# Substitutions in a minibinder against a DUF559 domain-containing protein

The target was a DUF559 domain-containing protein from Alphaproteobacteria.

Target sequence: MTPPEVMLWVRLRKRVPGEPVFRRQHPVGPYILDFYCSAARLAVEVDGQGHGEAEQIRHDEIRDRWLASQGVTVHRMPASSILKDAAASADAILRLAADLAGGVR

Starting binder sequence: GLEEEALREAEEAYRRDPNDSRARFIYWVLKNVKEGPEAMERLARAFLERRSDREIIELALELIRKEVEKALQ

Computed backbone of the complex, before any changes:
Amino acid sequence: MTPPEVMLWVRLRKRVPGEPVFRRQHPVGPYILDFYCSAARLAVEVDGQGHGEAEQIRHDEIRDRWLASQGVTVHRMPASSILKDAAASADAILRLAADLAGGVR
Amino acid sequence: GLEEEALREAEEAYRRDPNDSRARFIYWVLKNVKEGPEAMERLARAFLERRSDREIIELALELIRKEVEKALQ
Repeated sequence: MTPPEVMLWVRLRKRVPGEPVFRRQHPVGPYILDFYCSAARLAVEVDGQGHGEAEQIRHDEIRDRWLASQGVTVHRMPASSILKDAAASADAILRLAADLAGGVR
Repeated sequence: GLEEEALREAEEAYRRDPNDSRARFIYWVLKNVKEGPEAMERLARAFLERRSDREIIELALELIRKEVEKALQ
């Protein structure tokens, strides 16, 4: 794991009653997701040094559309945002997951 | 057929190294995608002929795209 992934995971792996539970390296169909909350059907991906290469952008688009067809929301968080304030990043992710889980049947 | 043989080979590759994301990806597509029989045959052939990773991945992505398109209809 990269430093921002470690900083995020240390906060997301906590088992706080009432808060969404995340798993690391979770498989969904053909893909393995960095962090996944099943109750919210939310995948969180740390977006590192990707420089917008056309092939990679197309691959990411296909993956995201497939995951969406399965009811999975993908949230990409810039590594720089996590390095700047990991606690705020984790809090935002937990709030998003709670909101999505509240609307998921 | 080519598809059954490719599926067996992909399953063996995945079983040999479960951390191999590429093997898992190809195995899943061969096993689960129902749309695109001509594209599926092309993927199976490319996999068995050990063509480049790039070509094999692109063929698999075409099948996933077709599955999504069918779901939208």

Every structure, gain, loss and neutral result below was computed rather than measured.

## 1. R54H

R54H left the binder about as likely to bind as the starting design, by the model. Arg54, in the binder's fourth helix, had formed a salt bridge with target Glu55, and histidine made a hydrogen bond to it instead. A full charge pair seemed unnecessary here, and the starting design remained the current lead.

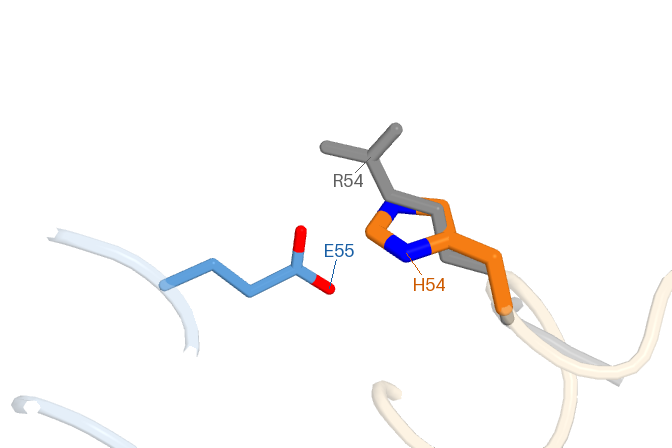
R54H beside target Glu55, with the old side chain gray, the new one orange and the target blue. In every panel, a dashed line is a polar contact in that particular model; the text counts only contacts that most of the models share.

## 2. R24E

R24E brought a large predicted loss. Arg24, in the binder's second helix, had hydrogen-bonded to the backbone of target Gly29 and rested against target Ile32. The mutant could not be placed reliably on the target, perhaps because glutamate is shorter and cannot donate a hydrogen bond to a backbone carbonyl.

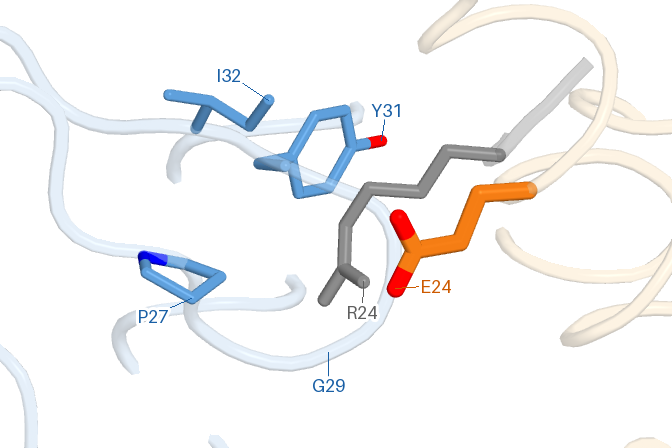
R24E overlaid on the earlier pose, with target Pro27, Gly29, Tyr31 and Ile32.

## 3. W28T

W28T was predicted to destabilize the complex severely. From the second helix, binder Trp28 had covered target Gly29, Pro30 and Trp66. No convincing arrangement emerged with threonine, which probably offered too little surface to replace the broad indole ring.

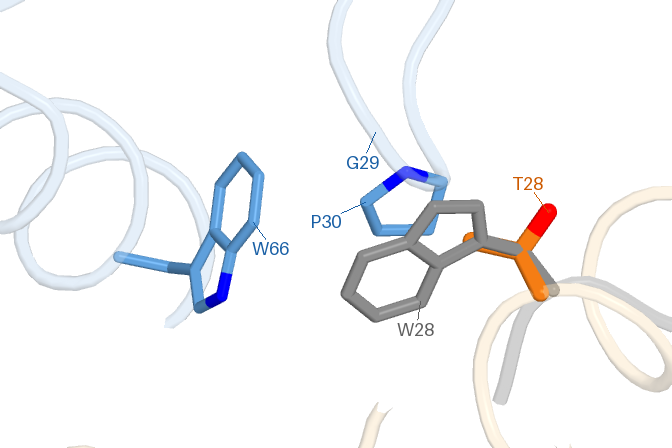
W28T overlaid on the earlier pose, with target Gly29, Pro30 and Trp66.

## 4. I57Q+V68R

By the model, I57Q+V68R was far less likely to bind than the current lead. In the binder's fourth helix, Ile57 had only grazed target His59, while Val68 had sat against target Arg65 and Trp66. The mutant's position on the target was uncertain. A long, positive side chain beside target Arg65 could have caused crowding or repulsion, but neither substitution was tested alone.

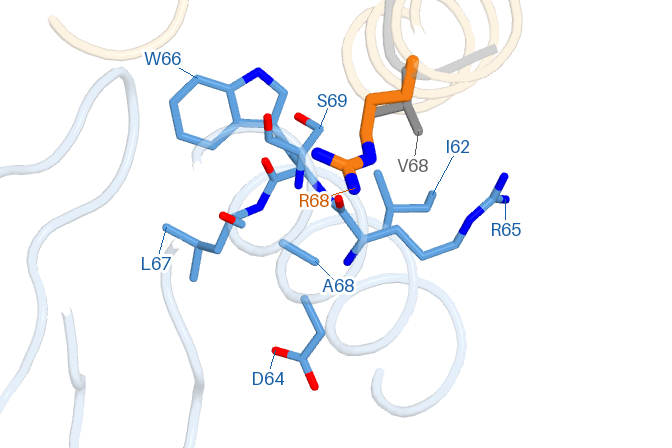
V68R overlaid on the earlier pose, with target residues including Ile62, Arg65, Trp66 and Ser69.

## 5. W28M

With W28M, the predicted loss was large. The packing of binder Trp28 against target Gly29, Pro30 and Trp66 gave way to a poorly defined complex. Methionine is hydrophobic but slim and flexible, so this result and W28T together suggested a need for a large, flat ring.

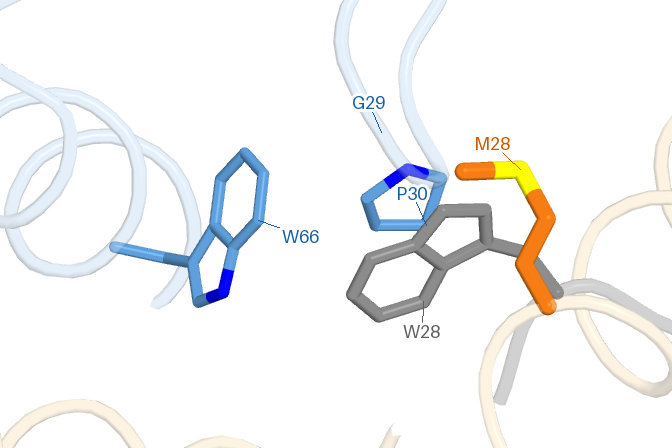
W28M overlaid on the earlier pose, with target Gly29, Pro30 and Trp66.

## 6. E41A

E41A gave a predicted gain and became the current lead. Position 41, in the binder's third helix, made no consistent target contact as either glutamate or alanine, so the contacts did not explain the result. Alanine's preference for helices may have helped the binder's own fold.

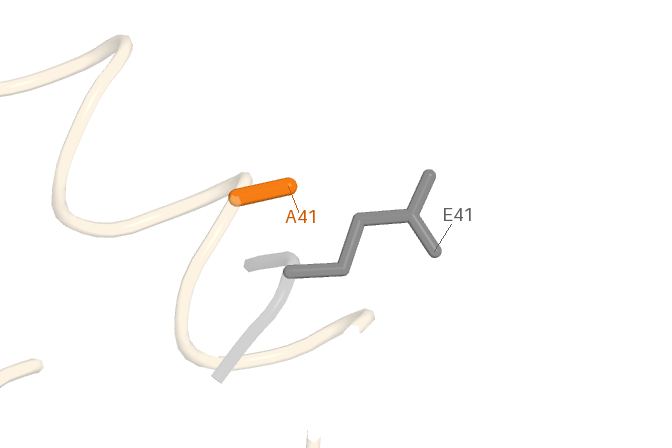
E41A, with no target residue near enough to draw.

## 7. R65E+V68T

Added to E41A, R65E+V68T was predicted to stabilize the complex, and both substitutions were carried forward. In the fourth helix, binder Arg65 had just brushed target Ile62, whereas the new glutamate packed against it. Binder Thr68 kept valine's contacts with target Arg65 and Trp66, in keeping with their similar shapes. A negative charge may have suited the neighborhood of target Arg65, but the gain could not be assigned to either substitution.

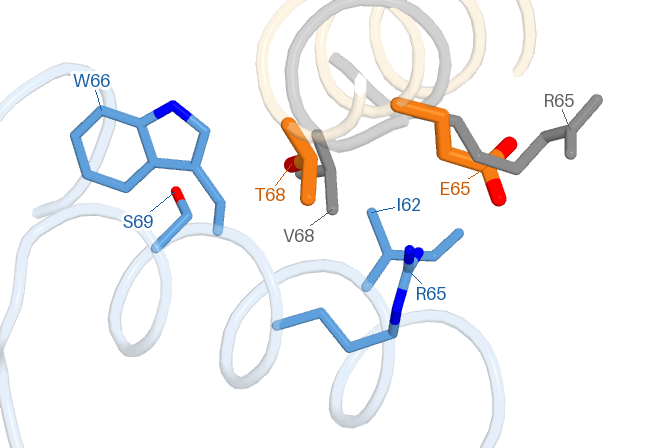
R65E+V68T with target Ile62, Arg65, Trp66 and Ser69.

## 8. T68A

T68A was less likely to bind than the current lead, by the model. Alanine still met target Arg65 and Trp66, and binder Leu72 gained a contact with target Arg65. The smaller side chain presumably filled the space less well than threonine, which was retained.

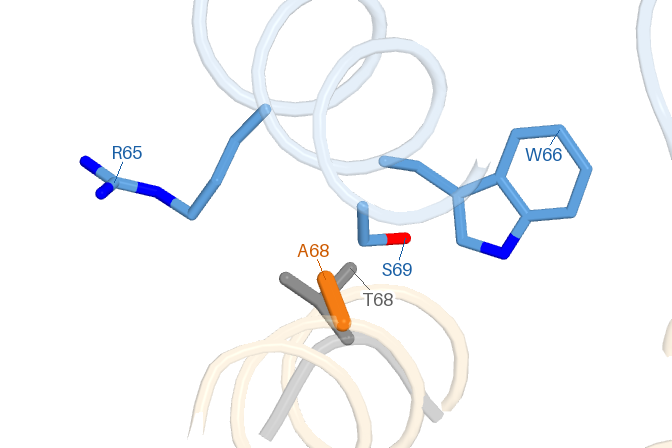
T68A with target Arg65, Trp66 and Ser69.

## 9. I64L

I64L was predicted to be neutral and was not kept. Ile64, in the binder's fourth helix, had nestled against target Pro30, Ile62 and Trp66. Leucine preserved the proline and tryptophan contacts and traded target Ile62 for Tyr31, suggesting that either hydrophobic shape could fit.

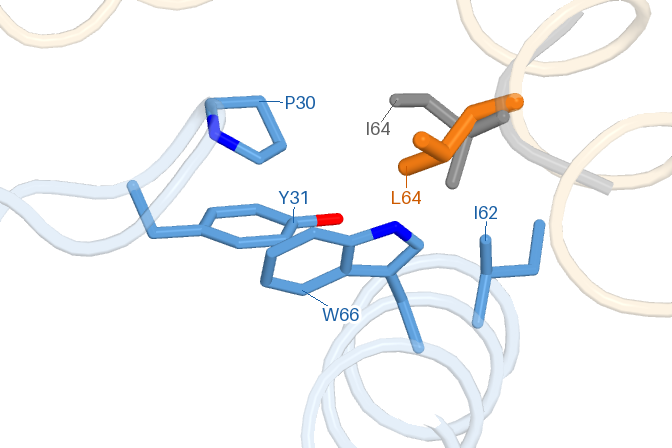
I64L with target Pro30, Tyr31, Ile62 and Trp66.

## 10. T68Q

T68Q produced a large predicted loss. Binder Thr68 had lain against target Arg65 and Trp66, but glutamine yielded no dependable model of the complex. Taken with the alanine and arginine mutants, this pointed to a preference for a compact, branched side chain such as threonine or valine.

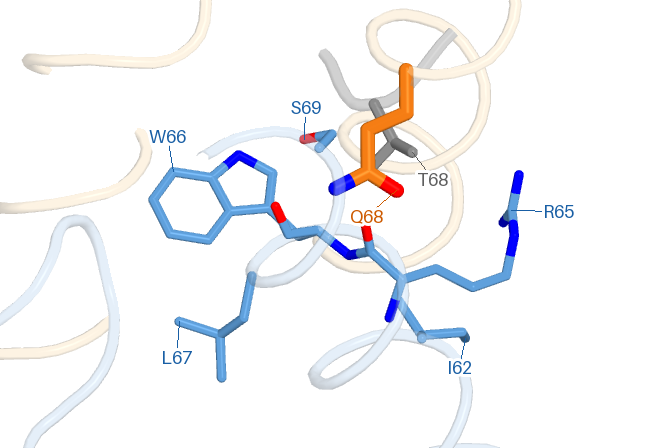
T68Q overlaid on the earlier pose, with target residues including Ile62, Arg65 and Trp66.

## 11. D20K

D20K made no appreciable difference to predicted binding, and the current lead stood. Neither aspartate nor lysine at this binder loop position engaged the target consistently, which may be why the charge reversal was tolerated.

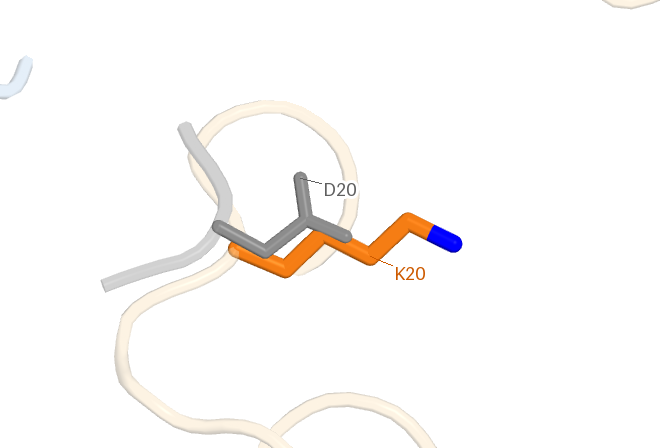
D20K, with no target residue near enough to draw.

## 12. F25M

F25M was more likely to bind, by the model, and joined E41A+R65E+V68T in the current lead. Phe25, in the binder's second helix, had leaned on target Pro30 and Tyr31. Met25 kept the tyrosine contact, and its backbone formed a hydrogen bond with that of target Pro30, although binder Ile64 lost touch with target Ile62. The more flexible side chain may have let the two backbones approach each other.

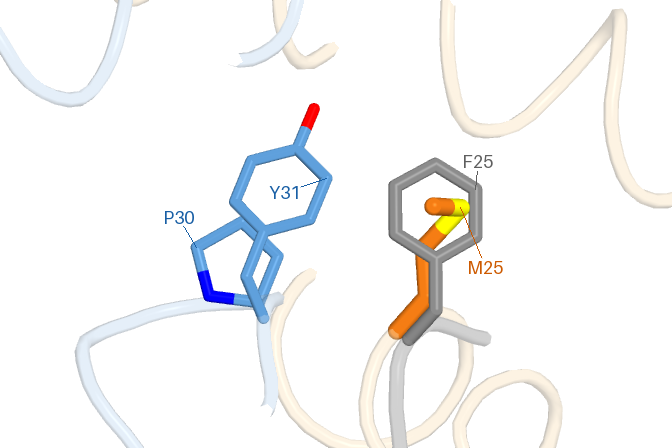
F25M with target Pro30 and Tyr31.

## 13. E65I

E65I left the predicted stability of the complex essentially unchanged, so binder Glu65 stayed. Both side chains packed against target Ile62. A negative charge therefore appeared dispensable here, and a more hydrophobic residue offered no evident advantage.

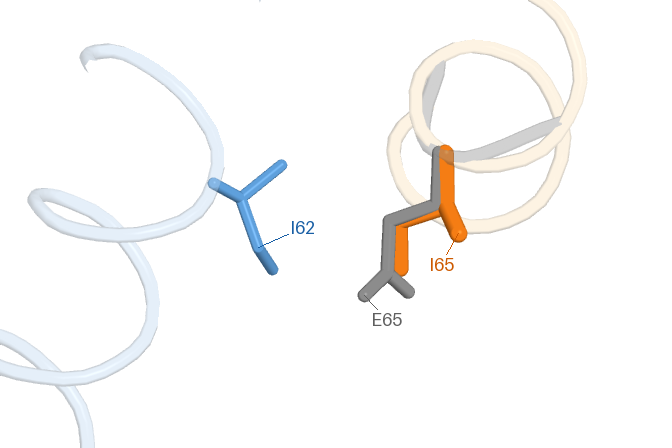
E65I with target Ile62.

## 14. N19T+I64R

N19T+I64R was predicted to destabilize the complex greatly. Binder Asn19, in a loop, had made only glancing contact with target Gln25 and Ile32, while binder Ile64 had packed against target Pro30 and Trp66. No clear binding mode was found for the mutant. Putting a charge into that hydrophobic patch was a plausible cause, though a contribution from N19T could not be excluded.

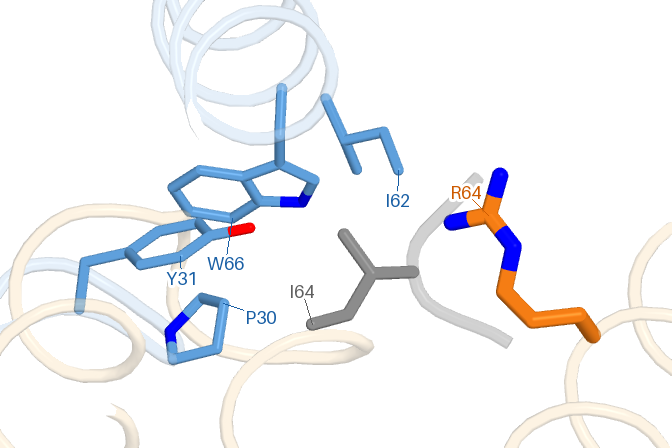
I64R overlaid on the earlier pose, with target Pro30, Tyr31, Ile62 and Trp66.

## 15. R54K

R54K gave neither a predicted gain nor a loss, and was not adopted. The salt bridge from binder Arg54 to target Glu55 dwindled to a marginal contact with lysine. As with R54H, this suggested that the bridge contributed little.

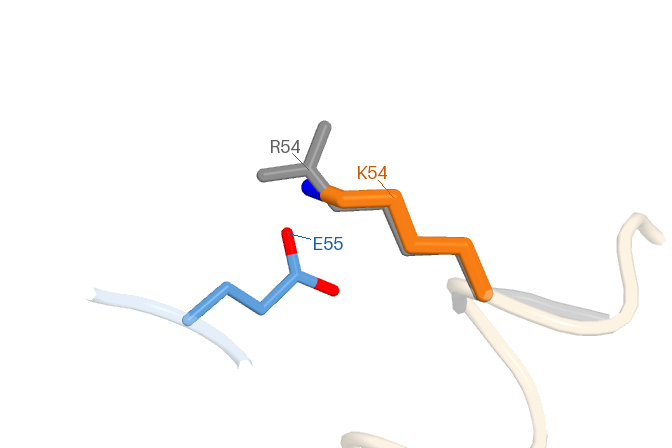
R54K with target Glu55.

## 16. P18I

The model found P18I about as likely to bind as the current lead, which stayed unchanged. Proline and isoleucine at this binder loop position both merely skimmed target Ile32, apparently too lightly for the choice to matter.

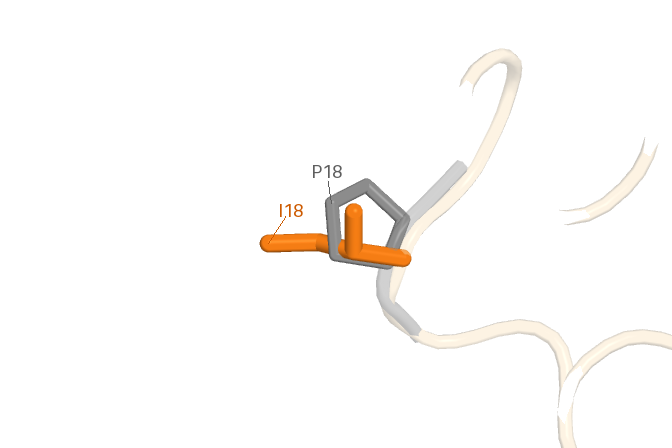
P18I, with no target residue near enough to draw.

## What the predictions favor

The best design overall carried F25M+E41A+R65E+V68T. It showed a large predicted gain over the start, and its interface was modelled with confidence.

Final binder sequence: GLEEEALREAEEAYRRDPNDSRARMIYWVLKNVKEGPEAMARLARAFLERRSDREIIELALELIEKETEKALQ

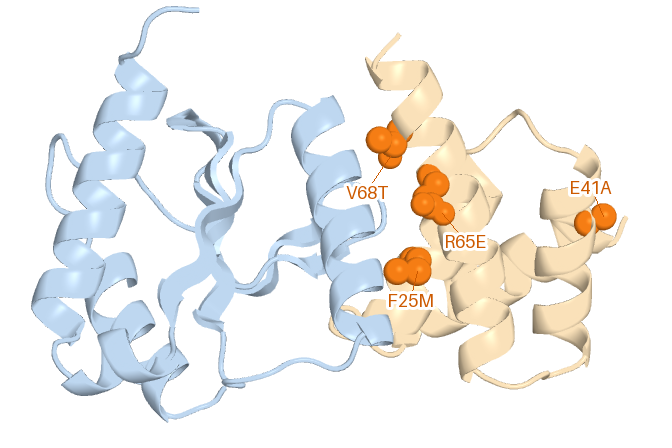
The final complex, with the target pale blue, the binder pale orange and the side chains that differ from the start as orange spheres.

The predictions favored a binder whose second helix held the target's Gly29–Pro30 loop and the adjoining strands. Binder Arg24 supplied a long hydrogen-bond donor for the target backbone, Met25 combined flexible packing with a backbone hydrogen bond, and Trp28 spread a broad ring from the loop to target Trp66.

On the binder's fourth helix, they favored isoleucine or leucine at 64, against target Pro30 and Trp66, and a compact, branched residue at 68, against target Arg65 and Trp66. Binder Glu58 paired with target Arg58 and His59, binder Leu61 packed against target His59 and Ile62, and binder Leu72 met target Ser69, though none of these was varied. Binder positions 18, 20, 54 and 65 were tolerant, and alanine was preferred to glutamate at 41, off the interface.

In the binder, the predictions argued against glutamate at 24, smaller nonaromatic residues at 28, either a tiny or a long side chain at 68 and, less certainly, a charge at 64.